Biochemist: The target is a bacterial STAS domain-containing protein: MLRITVMSQTKEEVVLKVEGRVSGADVELLEQEGTRYLRDAGRLTLDLTGVRFIDEAGLALLQRWSGERLTLRGGSPFVCALLAAHGLLSHEGGPHGG

The starting antibody Fv is: VH: EVHLQQSGPELVKPGASVKMSCKTSGYIFTNGLIHWMKQSHGKSLEWIGGILFIKGSTTYNQKFKVRATLTVGRSSSTAYMDLRSLTSEDSAVYYCVRFSLTEDTQQQVWGAGTTVTVSS VL: DIVLTQSPGSLTVSLGQRATISCRASESVSYYGVNILHWYQQKPGQSPKLLIYRASNLAFGIPARFNGSGSGTDFALTINPVEADDVATYFCQQLLKQPFTFGGGTKLEIK

Structure prediction before any mutation:
């Protein structure tokens, strides 16, 4: 079950909190929501603190969004390791949190 | 159990290309990321790149991007690396590695390696 | 690129003693408190084997005499007690920032 909550929205950035599993048909939901906000904002930030799992479709989506337009925050040790292995933490925008 | 079977050794001349394979067998429970690593004799490893097995999305070490191409054949459960314009510096053992990441553990399955020898 | 510097390059110890191998990163390999640094054992003619993941976690089937520690830029692998089966080369690897990089290796020998 995937839940998406808008945490903040400006012309420069939209921050979405993502919770649950990013897998299967829910990847399409995340794509639709993220793409909608990216039309009006320069950058999408995903707070992954509540994410328990991401499948290949989810990882492929994040790779398509990667670069200067996507920032990832938080995540369990498992999710962090998964994202790192797929090159999603090597963008210059993800060094240290708070 | 997951096993990676890599193609046999290659002896080639400078300037040639080699395409090596990495066949996955066994049951796979997690996402399918395949990384490729190079190890010259007596030295450490270098990461060449990675590929998502189902989606085919790739990432590359920029050092190798011009000469290396990673692909997958999903129907054959095989990942491939095509390495072009070989020189003596490309003589090495090349490994494919499948990363299996779970919430509680991390596991890696390494192929036995493909030895490439570039002779003058 | 993040450079990993291992020390020593080689190490000779007696059976039953402690061996400590250092890995220093040129910049932090920590992401939100998670150290994305791994340790591998490689015996001659074999593929590397994962020993320690995320700095301090034993990989499946690895004996508890292997221990990983450190954070940020400074990491260590400790083998205590050293056994004959531990003769190998050991590598650290960071998997935080592409290109992913390895340390130069440390050869462990038994006297």
């Amino acid at each position: 079950m995937l839940r998406i909550t808008v945490m903040s929205q400006t012309k420069e950035e939209v921050v979405l909190k993502v919770e649950g599993r990013v897998s299967g048909a829910d990847v399409e939901l995340l794509e639709q929501e993220g793409t909608r906000y990216l039309r009006d904002a320069g950058r999408l930030t995903l707070d992954l603190t509540g994410v328990r799992f991401i499948d290949e479709a989810g990882l492929a989506l994040l790779q398509r969004w990667s670069g200067e337009r996507l920032t990832l925050r938080g995540g369990s040790p498992f999710v962090c390791a998964l994202l790192a292995a797929h090159g999603l933490l090597s963008h210059e925008g993800g060094p240290h949190g708070g | 159990e997951v096993h990676l079977q890599q193609s046999g050794p290659e002896l080639v001349k400078p300037g040639a290309s080699v395409k090596m394979s990495c066949k996955t067998s066994g049951y796979i429970f997690t996402n399918g990321l395949i990384h490729w690593m190079k190890q010259s004799h007596g030295k450490s490893l270098e990461w060449i790149g990675g590929i998502l097995f189902i989606k085919g999305s790739t990432t590359y070490n920029q050092k190798f991007k011009v000469r290396a191409t990673l692909t997958v054949g999903r129907s054959s459960s095989t990942a491939y690396m095509d390495l072009r314009s070989l020189t003596s510096e490309d003589s090495a053992v090349y490994y494919c590695v499948r990363f299996s990441l779970t919430e509680d553990t991390q596991q890696q399955v390494w192929g036995a390696g493909t030895t490439v020898t570039v002779s003058s | 690129d993040i450079v990993l510097t291992q020390s020593p390059g080689s190490l000779t110890v007696s059976l039953g003693q402690r061996a400590t191998i250092s890995c220093r990163a040129s910049e932090s390999v920590s992401y939100y408190g998670v150290n994305i640094l791994h340790w591998y054992q490689q015996k001659p003619g074999q593929s590397p084997k994962l020993l320690i993941y995320r700095a301090s976690n034993l990989a499946f089937g690895i004996p508890a005499r292997f221990n990983g520690s450190g954070s940020g830029t400074d990491f260590a692998l400790t083998i205590n007690p050293v056994e004959a089966d531990d003769v190998a080369t050991y590598f650290c690897q960071q998997l935080l920032k592409q290109p992913f990089t390895f340390g130069g290796g440390t050869k462990l020998e038994i006297k």

Structural biologist: Every verdict on binding comes from a predicted interface, so structures and outcomes alike are computed, not measured.

Biochemist: Numbering each chain sequentially, the first variant has arginine in place of VL Leu96, in CDR-L3. What happens?

Structural biologist: The leucine rests against target Leu89. With arginine, predicted affinity rises, and this becomes the working design. Arg96 hydrogen-bonds to the target backbone at Ser90 and His91 and lies against His91, while CDR-L1 picks up contacts with target Leu89 and Gly93. A long hydrogen-bond donor probably suits this loop's exposed backbone.

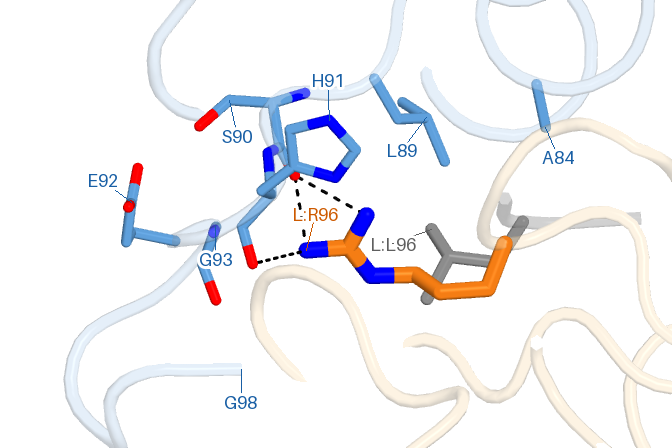
Arginine (orange) in place of VL Leu96 (gray), with target residues including Leu89, Ser90 and His91 in blue. The close-ups each come from a single predicted structure, whose polar contacts are dashed; a bond that most other predictions lack is treated as absent in the text.

Biochemist: What about leucine in place of VL Tyr31, in CDR-L1?

Structural biologist: The tyrosine hydrogen-bonds to the backbone of target Leu72 and touches Cys80, Leu89 and Gly93. This variant scores far below the working design. It cannot be placed reliably on the target, so I can only infer that leucine lacks the ring's reach and hydrogen bonding.

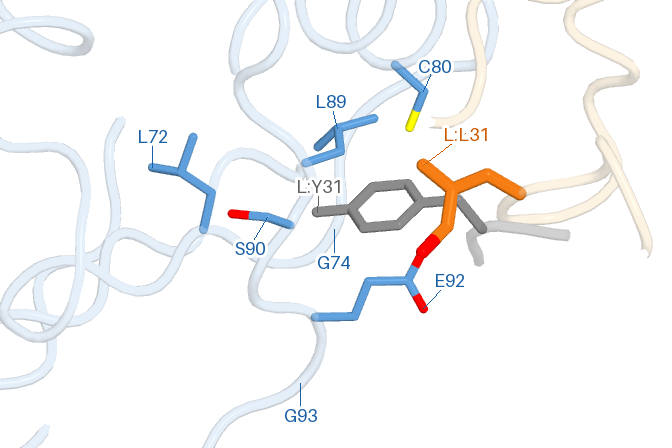
Leucine in place of VL Tyr31, near target Leu72, Cys80, Leu89 and Gly93.

Biochemist: Suppose we combine tyrosine in place of VH Leu33 with threonine in place of both VH Ser57 and VL Tyr32.

Structural biologist: VH Leu33 contacts target Ala85 and His86, VH Ser57 hydrogen-bonds to target Gln63, and VL Tyr32 covers target Arg73, Gly74 and Gly93 through Pro95. The modelled interaction gets much weaker. No dependable structure emerges, and the three effects cannot be separated here.

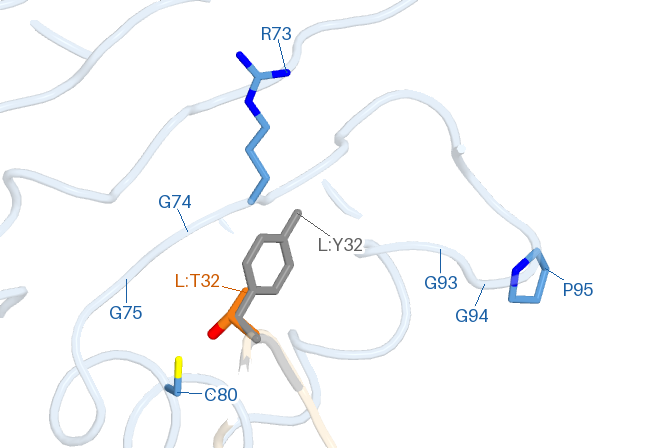
Threonine in place of VL Tyr32, beside target Arg73, Gly74 and Gly93 through Pro95.

Biochemist: And threonine in place of VL Tyr32 alone?

Structural biologist: That removes the same ring from the glycine-rich patch, and predicted affinity falls. The binding geometry is uncertain, but threonine is probably too small to cover that surface. The drop is smaller than with all three mutations, suggesting that the VH pair adds a cost.

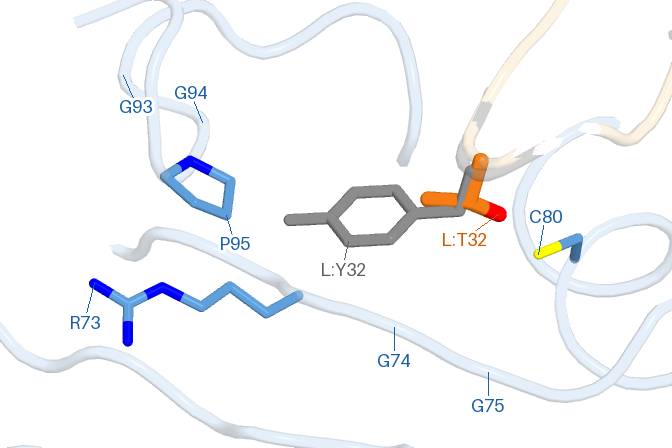
The single mutation to threonine at VL Tyr32, with target Arg73, Gly74, Gly93 and Pro95.

Biochemist: How does tryptophan do in place of VL Arg54, in CDR-L2?

Structural biologist: The arginine lies against Ala81 on a target helix. The variant is predicted to bind worse. Without a trustworthy arrangement the cause stays open, though a rigid, bulky ring may fit less easily than a flexible chain.

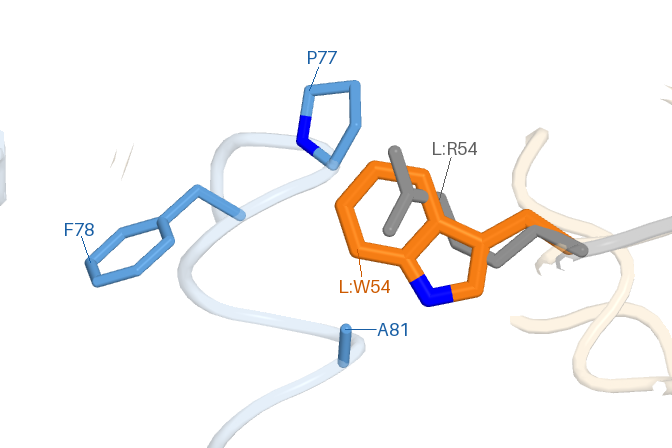
Tryptophan in place of VL Arg54, near target Pro77, Phe78 and Ala81.

Biochemist: What if VL takes phenylalanine in place of Tyr32, valine in place of Ile36 and phenylalanine in place of Arg96?

Structural biologist: Tyr32 covers the glycine-rich patch, Ile36 touches target Ala84 and Leu89, and Arg96 bonds to the target backbone at Ser90 and His91. Predicted affinity falls sharply, with no reliable model of the complex. Phenylalanine cannot make arginine's side-chain hydrogen bonds, but any of the mutations could contribute.

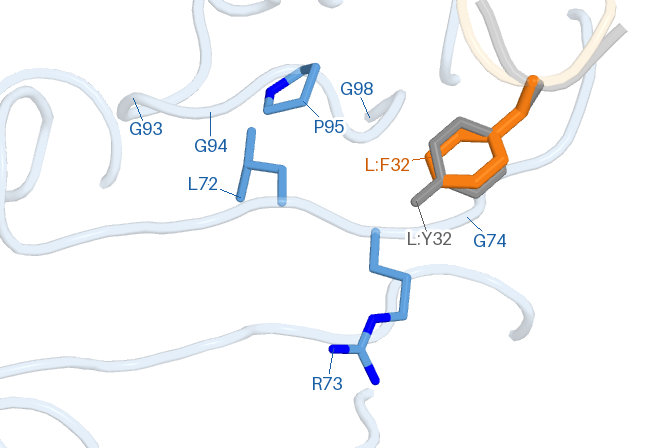
Phenylalanine in place of VL Tyr32, with target Arg73, Gly74 and Gly93 through Pro95.

Biochemist: Take threonine in place of VH Phe53, methionine in place of VL Ser28 and asparagine in place of VL Tyr31.

Structural biologist: VH Phe53 only grazes target Glu56, and VL Ser28 likewise Gly98, whereas VL Tyr31 engages target Leu72, Cys80, Leu89 and Gly93. The combination scores far below the working design, and its placement is unresolved. Losing the ring at VL 31 is a plausible cause, given the leucine result, but is not isolated.

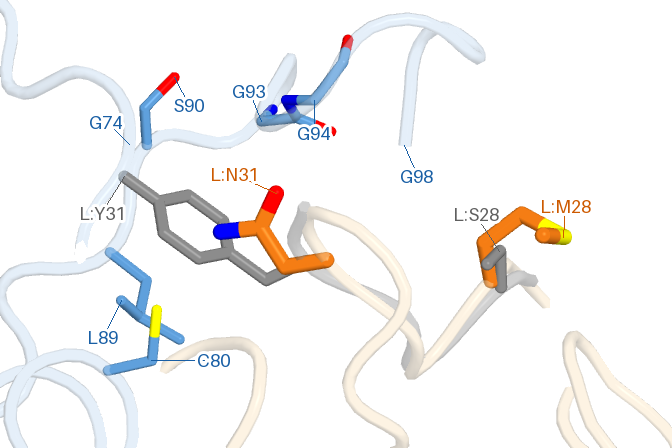
Asparagine in place of VL Tyr31 and methionine in place of VL Ser28, overlaid on the earlier design's pose near target Cys80, Leu89 and Gly98.

Biochemist: What does tryptophan do in place of VL Tyr31?

Structural biologist: It replaces the tyrosine that bonds to target Leu72 and meets Cys80, Leu89 and Gly93. The modelled interaction gets stronger, and VL Trp31 joins Arg96 in the working design. It contacts target Leu72, Arg73, Gly74, Cys80, Leu83 and Leu89 and hydrogen-bonds to the backbone of Ser90 and Glu92, although VL Lys97 loses touch with target His91. A larger ring that can still donate a hydrogen bond seems to fill this partly hydrophobic site better.

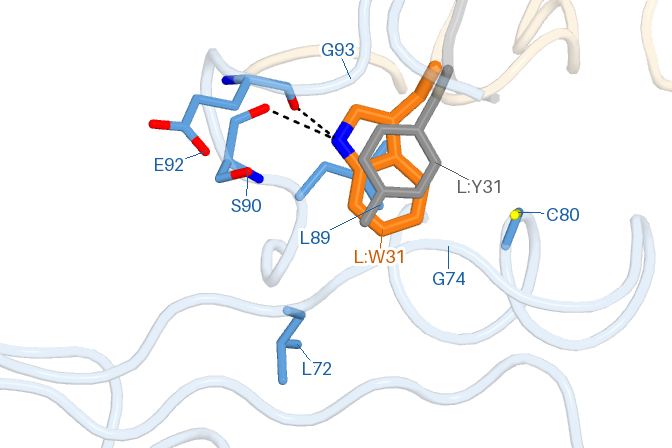
Tryptophan in place of VL Tyr31, among target Leu72, Cys80, Leu89, Ser90 and Glu92.

Biochemist: And glycine in place of VH Phe53, in CDR-H2?

Structural biologist: The phenylalanine makes only marginal contact with target Glu56. This variant is predicted to bind worse. The glycine backbone hydrogen-bonds to Glu56, but VH Phe99 loses its contact with target Ala85. Perhaps the ring supports the binding loops, or glycine leaves them too flexible.

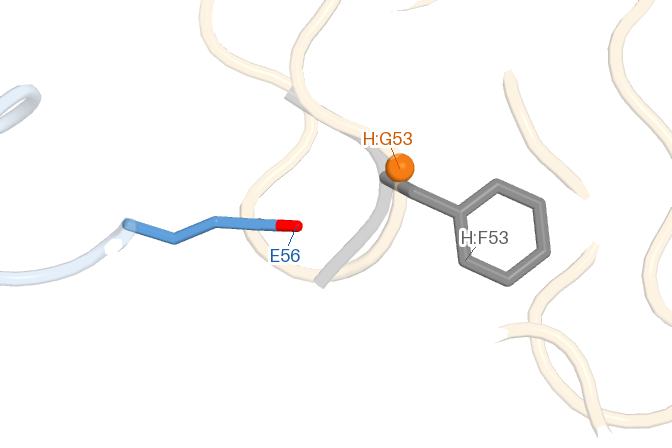
Glycine in place of VH Phe53, beside target Glu56.

Biochemist: How about isoleucine in place of VH Leu101, in CDR-H3?

Structural biologist: The leucine touches target Leu82. Predicted affinity rises, so the mutation is kept. Isoleucine reaches target Phe78 and Ala81 as well as Leu82. Branching closer to the backbone likely matches this hydrophobic helix face better.

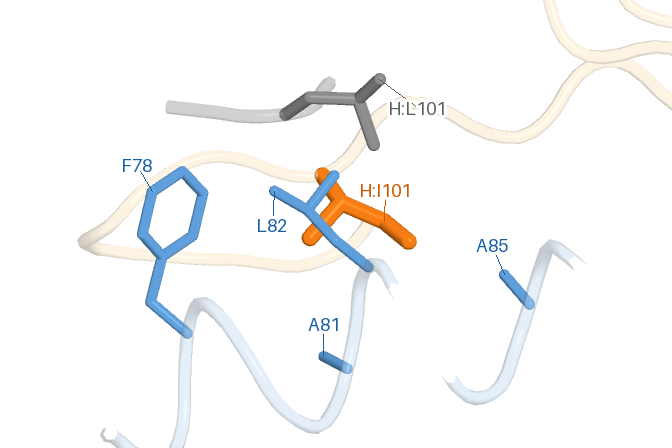
Isoleucine in place of VH Leu101, with target Phe78, Ala81, Leu82 and Ala85.

Biochemist: What follows from proline in place of VL Phe100, in CDR-L3?

Structural biologist: The phenylalanine sits against target Gly87. Predicted affinity is essentially unchanged, and the working design keeps phenylalanine. Proline makes no persistent contact, VH Lys55 lets go of target Glu56, and VL Ile36 of target Leu89. The contacts don't explain why those losses cost so little.

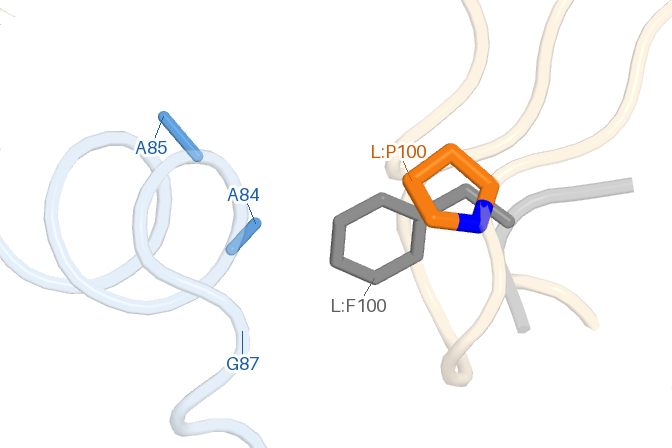
Proline in place of VL Phe100, near target Ala84, Ala85 and Gly87.

Biochemist: In VH, what about tyrosine in place of Ile54, alanine in place of Lys55 and threonine in place of Ser57?

Structural biologist: In this CDR-H2 stretch, Ile54 and Lys55 touch target Glu56 and bond to it through their backbones. The lysine also meets target Ala57 and Ala60, and the serine bonds to Gln63. The variant scores above the working design, and all three mutations carry forward. Those hydrogen bonds persist, Tyr54 lies against Glu56, Ala55 gives up the lysine's packing, and Thr57 adds contact with target Ala60, plausibly through its methyl group. No single mutation earns the credit, and Thr57 also appears in an earlier, much lower-scoring combination.

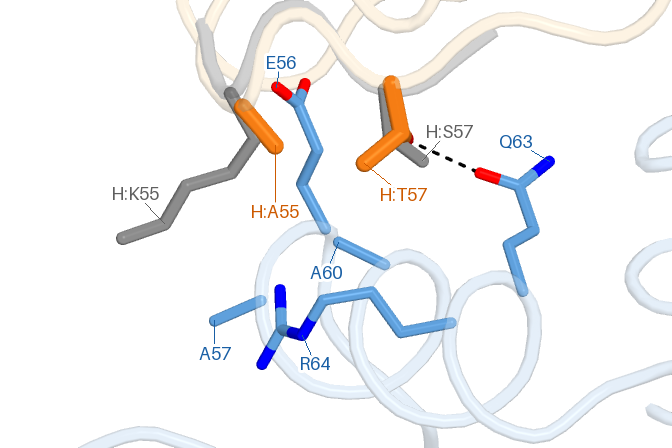
Alanine in place of VH Lys55 and threonine in place of VH Ser57, with target Glu56, Ala57, Ala60 and Gln63.

Biochemist: Consider aspartate in place of VH Thr30, with valine in place of both VH Leu33 and VL Leu95.

Structural biologist: VH Thr30 has no stable contact, VH Leu33 meets target Ala85 and His86, and VL Leu95 meets target Ala84 and Ala85. The modelled interaction gets far weaker. Neither valine reaches Ala85. The aspartate forms a backbone-to-backbone hydrogen bond with target Glu56, but VH Gly32 loses its bond there, VH Asn31 shifts from Glu56 to target Leu82, and VH Thr57 leaves target Ala60. Shortened side chains, a rearranged CDR-H1 or both may be responsible.

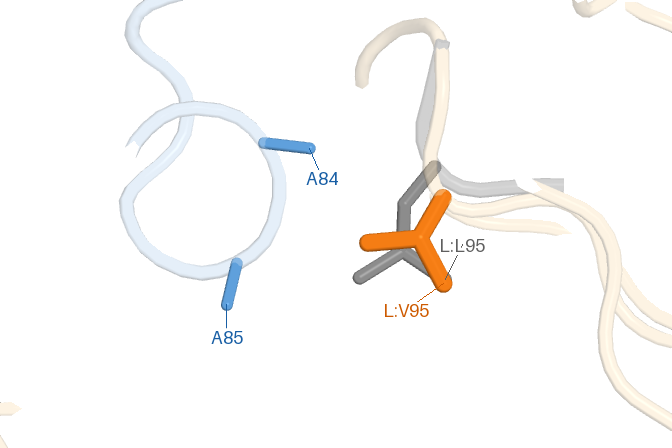
Valine in place of VL Leu95, beside target Ala84 and Ala85.

Biochemist: What happens with aspartate in place of VH Thr102, in CDR-H3?

Structural biologist: The threonine just brushes target Phe78. Predicted affinity falls steeply. Aspartate is equally marginal there, while VH Thr57 loses target Ala60 and VL Gln98 loses its hydrogen bond to the backbone of target Gly87. A charge beside a hydrophobic patch may be costly, though the local contacts don't explain so large a drop.

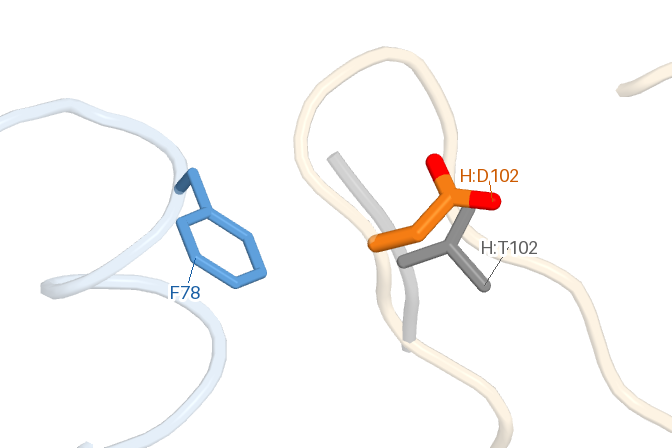
Aspartate in place of VH Thr102, near target Phe78.

Biochemist: And lysine in place of VH Thr30, in CDR-H1?

Structural biologist: The threonine has no lasting contact with the target. The variant scores about level with the working design and is not adopted. Lysine only skims target Glu56, and VH Asn31 loses its contact there, so the positive charge appears to add little.

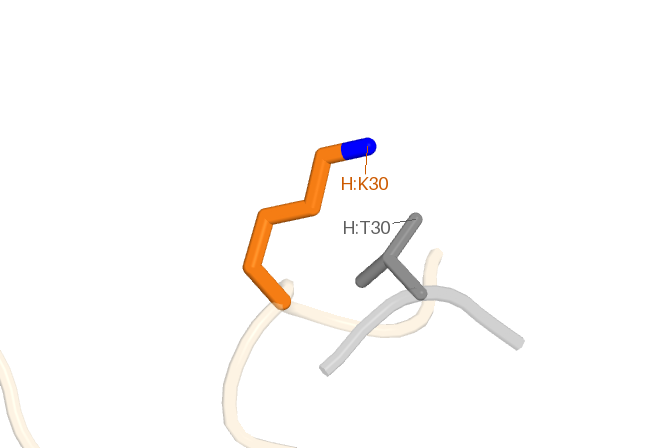
Lysine in place of VH Thr30, with the earlier binder overlaid on the new pose and no target residue near enough to draw.

Biochemist: Which design comes out best overall?

Structural biologist: It carries VH Tyr54, Ala55, Thr57 and Ile101 with VL Trp31 and Arg96. It is predicted to bind far better than the starting Fv, with a confidently modelled interface. Its sequence is: VH: EVHLQQSGPELVKPGASVKMSCKTSGYIFTNGLIHWMKQSHGKSLEWIGGILFYAGTTTYNQKFKVRATLTVGRSSSTAYMDLRSLTSEDSAVYYCVRFSITEDTQQQVWGAGTTVTVSS VL: DIVLTQSPGSLTVSLGQRATISCRASESVSWYGVNILHWYQQKPGQSPKLLIYRASNLAFGIPARFNGSGSGTDFALTINPVEADDVATYFCQQLRKQPFTFGGGTKLEIK

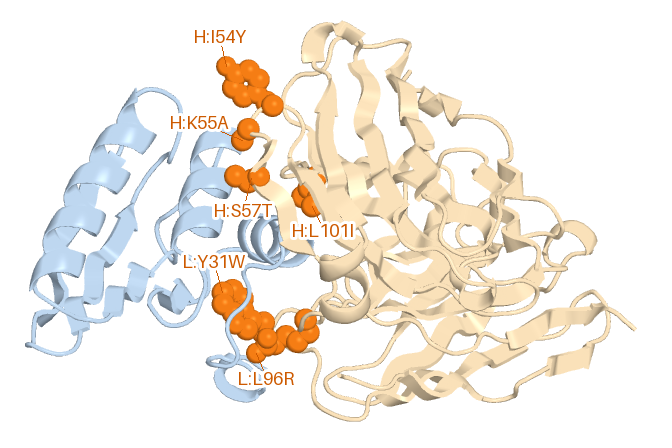
The final complex, with the target pale blue, the binder pale orange and side chains that differ from the start as orange spheres.

Biochemist: So what does this target want from a binder?

Structural biologist: The predictions favor large aromatics at VL 31 and 32: tryptophan against target Leu72, Cys80, Leu83 and Leu89, and tyrosine over Arg73, Gly74 and Gly93. At VL 96 they prefer arginine, bonding to the backbone of target Ser90. The target helix from Phe78 to His86 takes hydrophobic side chains, notably VH Ile101, Leu33 and Phe99 and VL Leu95. Target Glu56 is held by the backbones of VH 32, 54 and 55, while VH Thr57 spans target Ala60 and Gln63.

The predictions argue against smaller, nonaromatic residues at VL 31 or 32, tryptophan at VL 54, glycine at VH 53 and aspartate at VH 102. Less certainly, since the evidence comes from combined mutations, they also discourage shortening the leucines that reach target Ala85.